The target is a helix-turn-helix domain-containing protein from Clostridium perfringens: MRYESEEFKMEQDIVAELRRLRKINKIRMDELASYIGITKSAISQFESYKINLKEEHLQKYREYVTNNKNI

The starting binder is an antibody Fv: VH: QVQLVQSGAEVKKPGASVKVSCKAFGYTSDFYLTHWVRQAPGQGLEWVGWILNVLEFTRYAQKFQGRVTMTRDTSISTAYMELSRLRSDDTAVYYCARLAVFTREKLDSWGQGTMVTVSS VL: DIQMTQSPSSVSASVGDRVTIACQASQYVNIFVNWYQQRPGKAPQLLIYKASTLKSGVPSRFSGSGSGTDFTLTINSLQPEDFATYYCQQDISAPLTFGGGTKLEIK

Here is the predicted structure of the unmutated complex.
Amino acid sequence: MRYESEEFKMEQDIVAELRRLRKINKIRMDELASYIGITKSAISQFESYKINLKEEHLQKYREYVTNNKNI
Amino acid sequence: QVQLVQSGAEVKKPGASVKVSCKAFGYTSDFYLTHWVRQAPGQGLEWVGWILNVLEFTRYAQKFQGRVTMTRDTSISTAYMELSRLRSDDTAVYYCARLAVFTREKLDSWGQGTMVTVSS
Amino acid sequence: DIQMTQSPSSVSASVGDRVTIACQASQYVNIFVNWYQQRPGKAPQLLIYKASTLKSGVPSRFSGSGSGTDFTLTINSLQPEDFATYYCQQDISAPLTFGGGTKLEIK
């Protein structure tokens, strides 16, 4: 952990916040994946720090989880 | 390509504050760091701090802690650095630099610099 | 804070020469060292990150090496546009400190 760049540590913080917003707004992965145009598996892997999403998809992710809330 | 344009040169007296802006043109995104780096005349580069745009999270070098505030306004793609209680050794060119995150390549963009002169 | 000690502070060289610039960290920084070029009156530009990875568009005559605490920037076959000041920087831990710089001057 202490042998990772400052940039990488901040990337993980961003992923954690996006995941938090999705969960607090009760947004399902399949719903989000459909909006973005990617697979549910890609969302799961992104949220688990296994892959990065390209910037176009990151923007849609953020847009959706900040502007939508399910009951 | 992102282009960063900074606010114009400032002349200040000791004890005043200065707020430098750094506006992004071209592609805009929330997924970047804005670093602030200064350079006194004839001297090397000194890191002041950064702001993580997407989280509004900041980190400052300890010598500036308590005197510097970094903010951003995403609606106009602009980052700000405010330095208070200015003294003559704060005279420097202040650069903003943007670093995109989640990219395979490390991509940097730099503003043109803002000269801040502090003199009595 | 991690101190970055750069040497030499200046070097005089001719077009076509090979120049090596050293940078030493006061603490272990793995490979997380960047190199910047700054031409007079201009903002710095990234040349190398992660000790040895050239930024896209940087000429292959630039190379970097090192890990841990000792790092080098090498410029092979100097060109007129390479006369500038060079800075190393660690980015393993904030504050993201720079070396003192190496001014490369034409002989």

Antibody residues are marked HC (heavy chain) or LC (light chain) and numbered sequentially along each chain; unmarked residues belong to the target. The site runs from a loop at Tyr3 along a helix that mixes acidic Glu6, Glu7 and Glu11 with nonpolar Met10 and Ile14. It also takes in Asn52 and a second helical stretch from Glu55 to Arg62. The HC covers most of this surface, while the LC meets the N-terminal end. Every structure and binding outcome here comes from computation rather than experiment. Each candidate is built from, and compared with, the best design so far, the incumbent.

What does HC Y27S + V54D do? Predicted affinity decreases, and the starting design stays. HC Tyr27 lies against Glu55 and hydrogen-bonds to it, whereas serine makes no lasting contact. HC Asp54 forms a salt bridge with Arg62 but gives up valine's contact with Ile14. The new charge pair apparently cannot cover the losses, though the two substitutions cannot be judged separately.

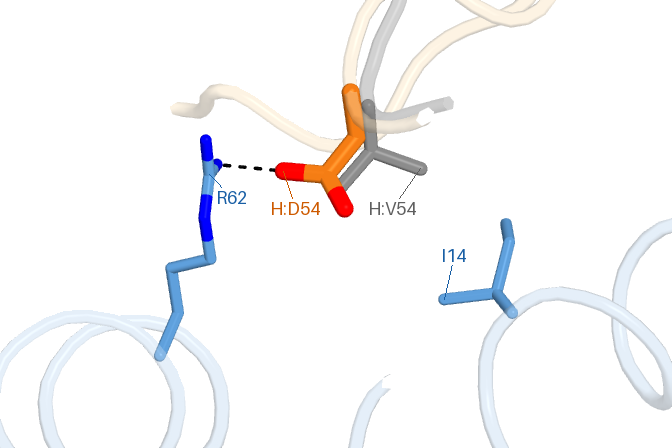
HC V54D beside Ile14 and Arg62, with the old side chain gray, the new one orange and target residues blue. Each close-up shows one of several predicted models, with close polar atoms joined by dashes; the text goes by what most predictions agree on, which may be fewer bonds.

How does HC L52T fare? Predicted affinity increases, making this the incumbent. Leucine rests on Ile14, while the smaller threonine settles against Met10. Nearby, HC Phe57 gains contact with Asp13 and Ile14, and HC Trp50 with Glu6, although HC Phe31 leaves Ile14. Less bulk here may let the neighboring rings fit the helix better.

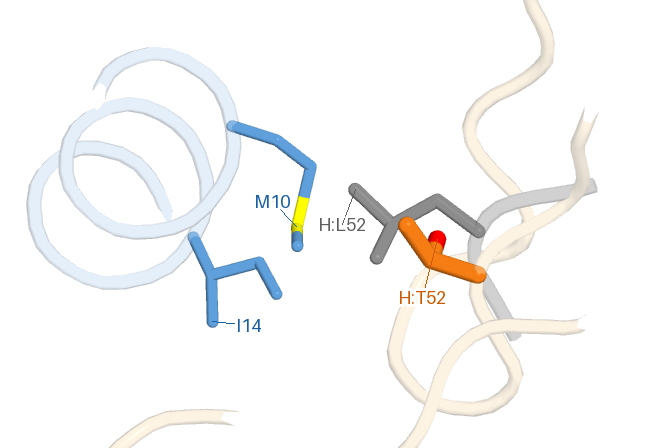
HC L52T with Met10 and Ile14.

What about HC L55F? The substitution is computed to be favorable and is carried forward. Phenylalanine keeps leucine's contacts with Ile14 and Glu17 and extends to Leu18 and Leu21, while HC Phe31 returns to Ile14. Residues three or four apart share a face of a helix, so the larger ring probably helps by covering more of one nonpolar stripe.

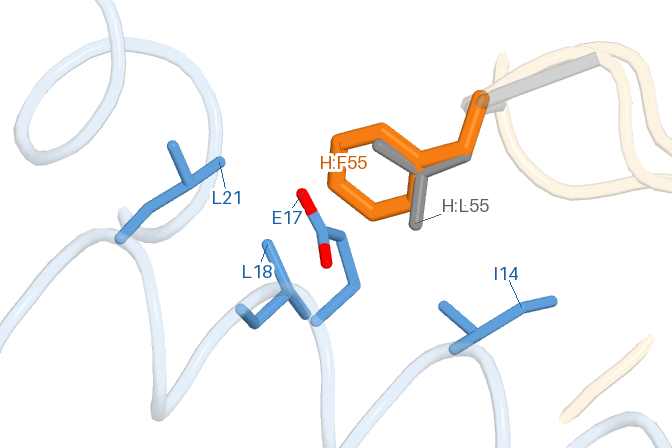
HC L55F with Ile14, Glu17, Leu18 and Leu21.

Does LC D91N make a difference? Predicted affinity is about the same, so the incumbent stays. Removing a negative charge near an acidic helix might seem useful, but this residue bonds to Glu6 backbone to backbone, which asparagine does too.

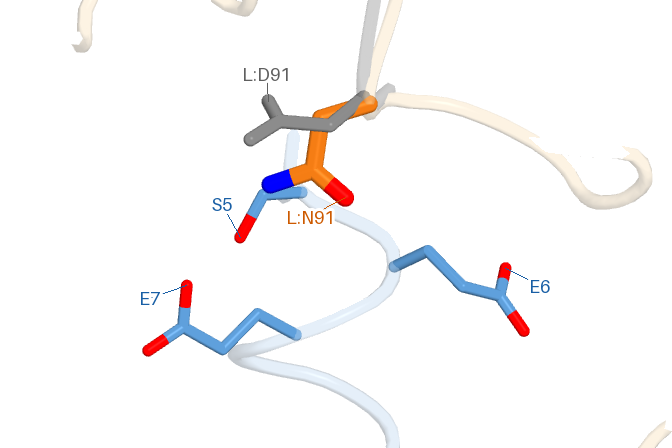
LC D91N with Ser5, Glu6 and Glu7.

What happens with HC T52A + LC A94H? The predicted effect is neutral, and neither is kept. HC Ala52 only grazes Met10 and Ile14, where threonine sits against Met10. LC His94 brushes Glu6 without the backbone hydrogen bond that alanine makes. Unless the substitutions offset each other, smallness may matter more at HC position 52 than threonine's hydroxyl.

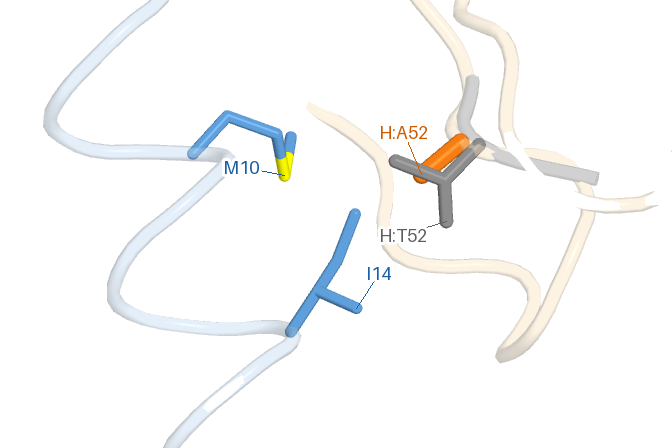
HC T52A with Met10 and Ile14.

How does HC F57M compare? Predicted affinity holds level, and phenylalanine stays. The ring touches Met10, Asp13, Ile14 and Glu17, while methionine retains only Asp13 and Ile14. The outer contacts seem to contribute little.

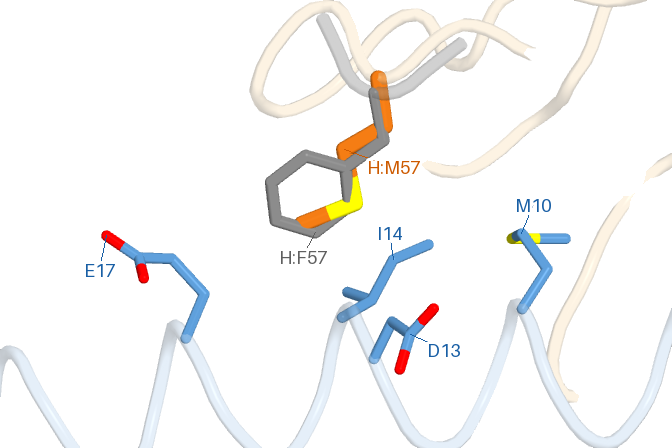
HC F57M with Met10, Asp13, Ile14 and Glu17.

And LC D91L? It is computed to be neutral and is not adopted. Leucine preserves the backbone hydrogen bond to Glu6. Acidic, polar and nonpolar residues all perform alike here, as one would expect of a main-chain contact.

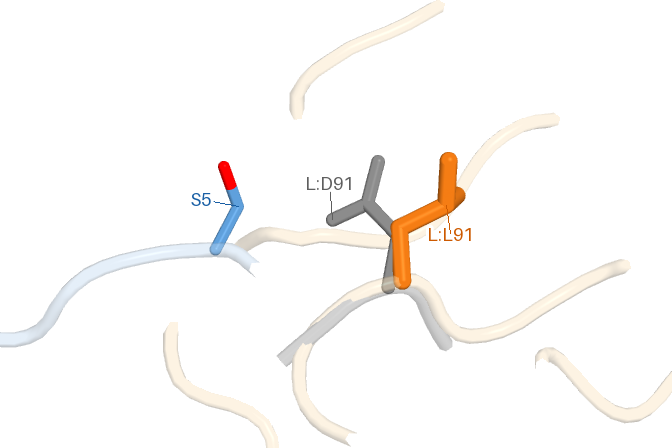
LC D91L beside Ser5.

What comes of HC F102K + LC A94H? Predicted affinity is far lower, and the candidate is dropped. In the incumbent, HC Phe102 nestles among Glu11, Ile14, Val15, Phe46, Asn52 and Leu58, with backbone hydrogen bonds to Glu11 and Asn52. The candidate cannot be placed reliably on the target, so its contacts are unknown. Putting a charge into that largely nonpolar pocket is the likelier cause, since LC A94H is tolerated in the earlier pair, but this candidate does not isolate it.

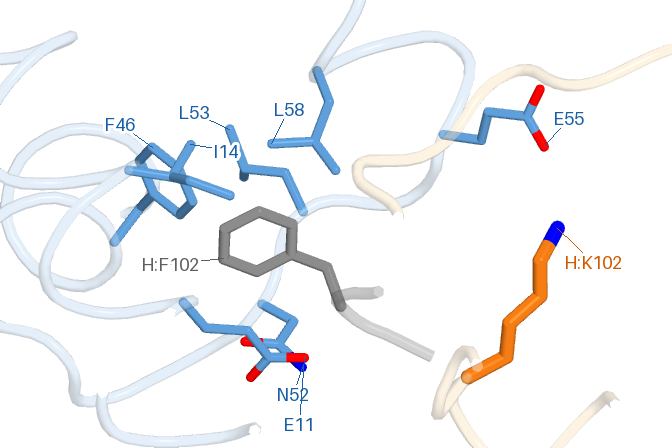
HC F102K laid onto the earlier design's pose, with Glu11, Ile14, Phe46, Asn52, Leu53, Glu55 and Leu58.

What does HC F102R do alone? The predicted effect is strongly negative, so phenylalanine remains. Arginine loses the pocket contacts and merely skims Asn52. The antibody shifts, and HC Tyr27 and HC Ser29 lose their hydrogen bonds to Glu55. Such disruption from a single substitution suggests that the ring anchors the whole arrangement.

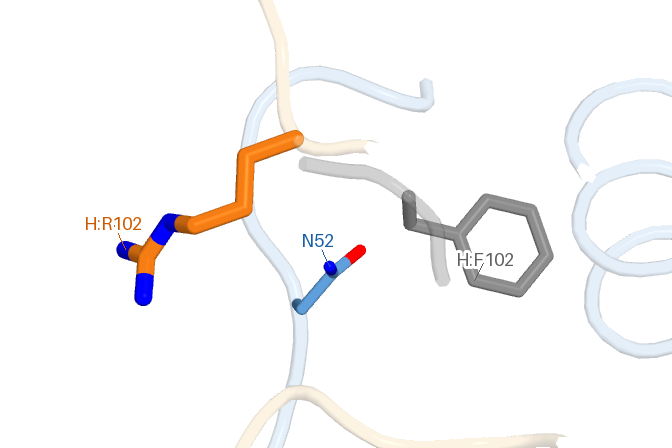
HC F102R near Asn52, with the old binder laid onto the new pose.

Where does HC F57I land? Predicted affinity is essentially unchanged, and the incumbent stands. Isoleucine keeps Met10, Asp13 and Ile14 but loses Glu17. Together with the methionine result, this suggests that a sizable nonpolar side chain serves here, aromatic or not.

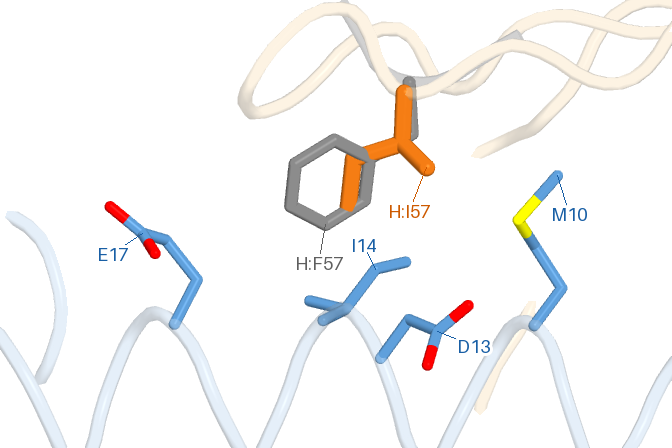
HC F57I with Met10, Asp13, Ile14 and Glu17.

How about HC S29N + F102S? Predicted affinity decreases sharply, and both are discarded. HC Asn29 lacks serine's hydrogen bond to Glu55, and HC Ser102 retains only a faint contact with Asn52. The antibody again moves, breaking the salt bridge between HC Asp30 and Arg62. An emptied pocket would fit the other results at HC position 102, though either substitution may contribute.

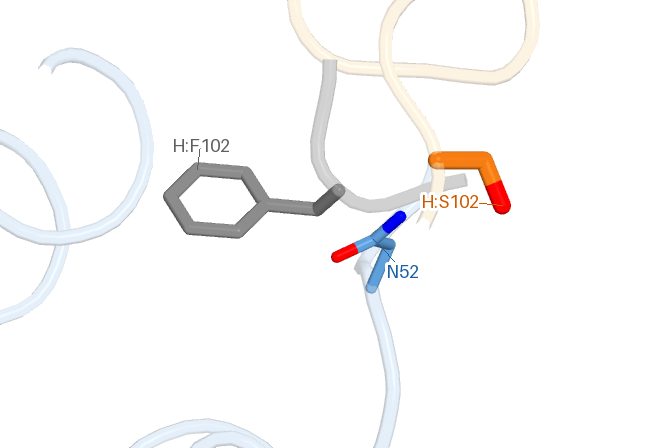
HC F102S near Asn52, with the old binder laid onto the new pose.

What follows from HC L33V + V101L? Predicted affinity is higher, and this candidate becomes the incumbent. HC Val33 sits against Met10, which the original leucine hardly meets. HC Leu101 keeps valine's contact with Glu11 and adds Glu7, plausibly lying along the nonpolar stems of these glutamates. HC Trp50 also gains a hydrogen bond to Glu6. Some contacts lapse, including that of HC Phe102 with Phe46, but the pair seems to fit better overall, and the credit cannot be divided.

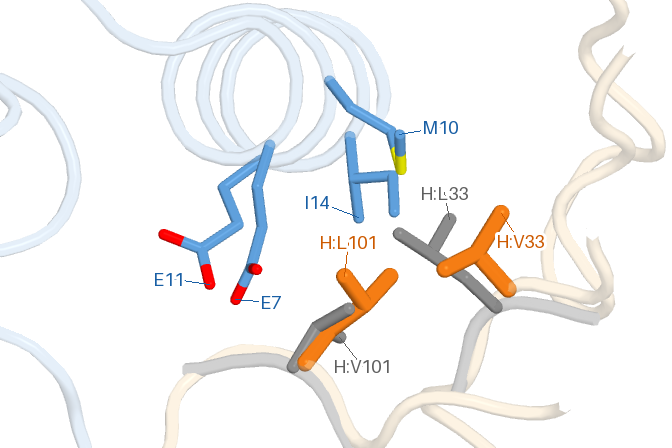
HC L33V + V101L with Glu7, Met10, Glu11 and Ile14.

How does HC L101K + LC N30M turn out? It is computed to be highly unfavorable and is set aside. HC Lys101 forms salt bridges with Glu7 and Glu11, the residues leucine lies against, and LC Met30 touches Tyr3 as asparagine does. HC Trp50 loses its packing against Glu6, but the contacts hardly explain so large a drop. One possibility is that stripping water from a partly buried lysine costs more than its salt bridges return.

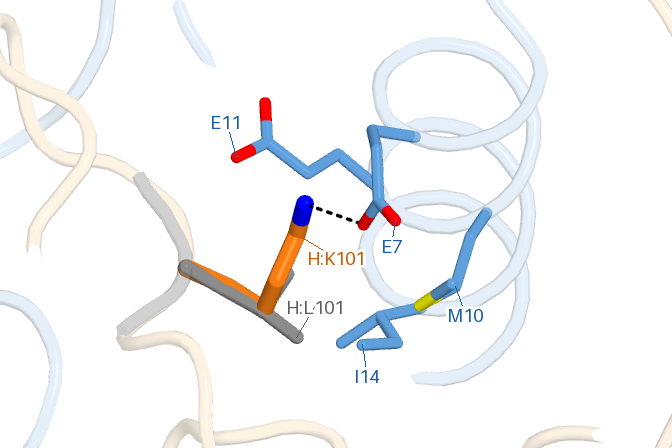
HC L101K with Glu7, Met10, Glu11 and Ile14.

Does HC W50Y change the picture? Predicted affinity stays about level, and tryptophan is retained. Tyrosine likewise hydrogen-bonds to Glu6 and rests against Glu6 and Met10. Either aromatic hydrogen-bond donor appears able to fill the role.

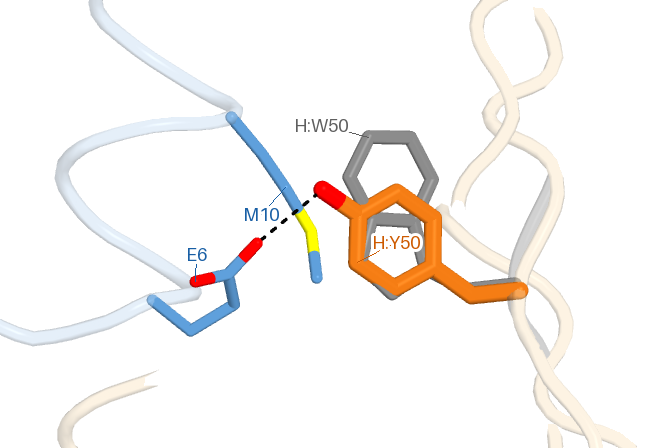
HC W50Y with Glu6 and Met10.

What is the effect of LC N30Q + F32L? The pair is computed to be neutral and is not carried forward. LC Gln30 keeps the contact with Tyr3, while LC Leu32 holds Ser5 and trades Glu4 for Tyr3. LC Ile31 also meets Tyr3. This target loop seems to accept several packing arrangements.

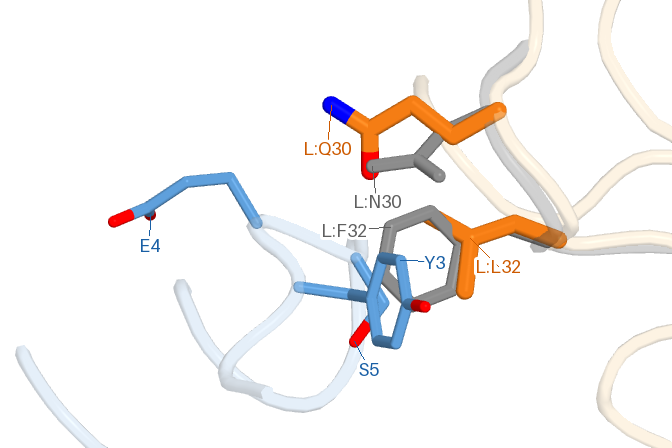
LC N30Q + F32L with Tyr3, Glu4 and Ser5.

What does LC S93N bring? Predicted affinity barely moves, so serine stays. Asparagine makes a hydrogen bond to Lys9, where serine only brushes Glu6 and Lys9. The new bond may simply replace equally good ones with water.

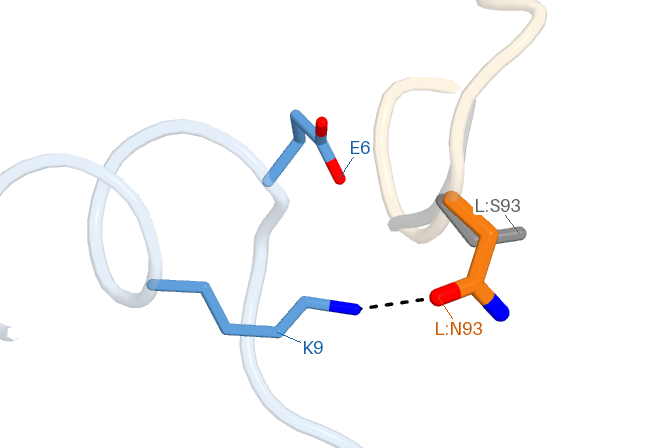
LC S93N with Glu6 and Lys9.

How does HC F57R + F102Y perform? The predicted effect is negative, and the incumbent holds. HC Arg57 exchanges packing against Asp13, Ile14 and Glu17 for salt bridges with Asp13 and Glu17. HC Tyr102 keeps phenylalanine's contacts and adds a hydrogen bond to the backbone of Glu11. The cost could come from reduced cover over Ile14, from a hydroxyl in a mostly nonpolar pocket, or from both.

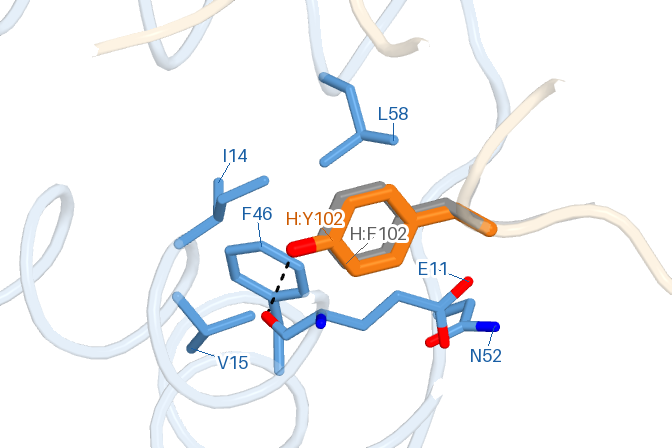
HC F102Y with Glu11, Ile14, Val15, Phe46, Asn52 and Leu58.

The best design overall carries HC L33V + L52T + L55F + V101L, with the LC unchanged. Its interface is modelled with confidence, and its predicted affinity is far higher than that of the start.

Its sequence is: VH: QVQLVQSGAEVKKPGASVKVSCKAFGYTSDFYVTHWVRQAPGQGLEWVGWITNVFEFTRYAQKFQGRVTMTRDTSISTAYMELSRLRSDDTAVYYCARLALFTREKLDSWGQGTMVTVSS VL: DIQMTQSPSSVSASVGDRVTIACQASQYVNIFVNWYQQRPGKAPQLLIYKASTLKSGVPSRFSGSGSGTDFTLTINSLQPEDFATYYCQQDISAPLTFGGGTKLEIK

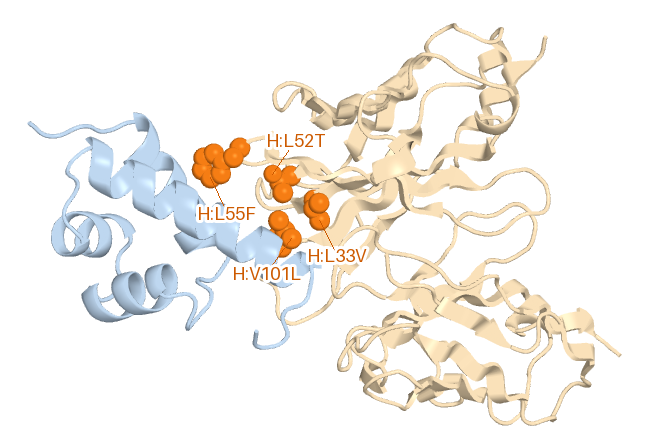
The final complex, with the target pale blue, the binder pale orange and side chains that differ from the start as orange spheres.

For this target, the predictions favor well-fitted nonpolar side chains, despite the site's many acidic residues. They favor phenylalanine at HC position 102, in the pocket by Ile14, Val15 and Leu58, and at HC position 55, reaching Leu18 and Leu21. Around Met10, they favor a small residue at HC position 52, HC Val33 paired with HC Leu101, and tryptophan or tyrosine at HC position 50. Phenylalanine, methionine and isoleucine all suit HC position 57. Polar contacts surround this core: HC Ser29 with Glu55, HC Asp30 with Arg62, HC Arg59 with Glu6 and HC Lys106 with Glu7, though none is tested alone. The LC, which works through backbone bonds to Glu6 and adaptable packing around Tyr3, appears more permissive.

The predictions argue most strongly against replacing HC Phe102 with a charged or small polar residue. They also caution against trading nonpolar packing for salt bridges: each candidate that does so at HC position 54, 57 or 101, always alongside a second substitution, has lower predicted affinity.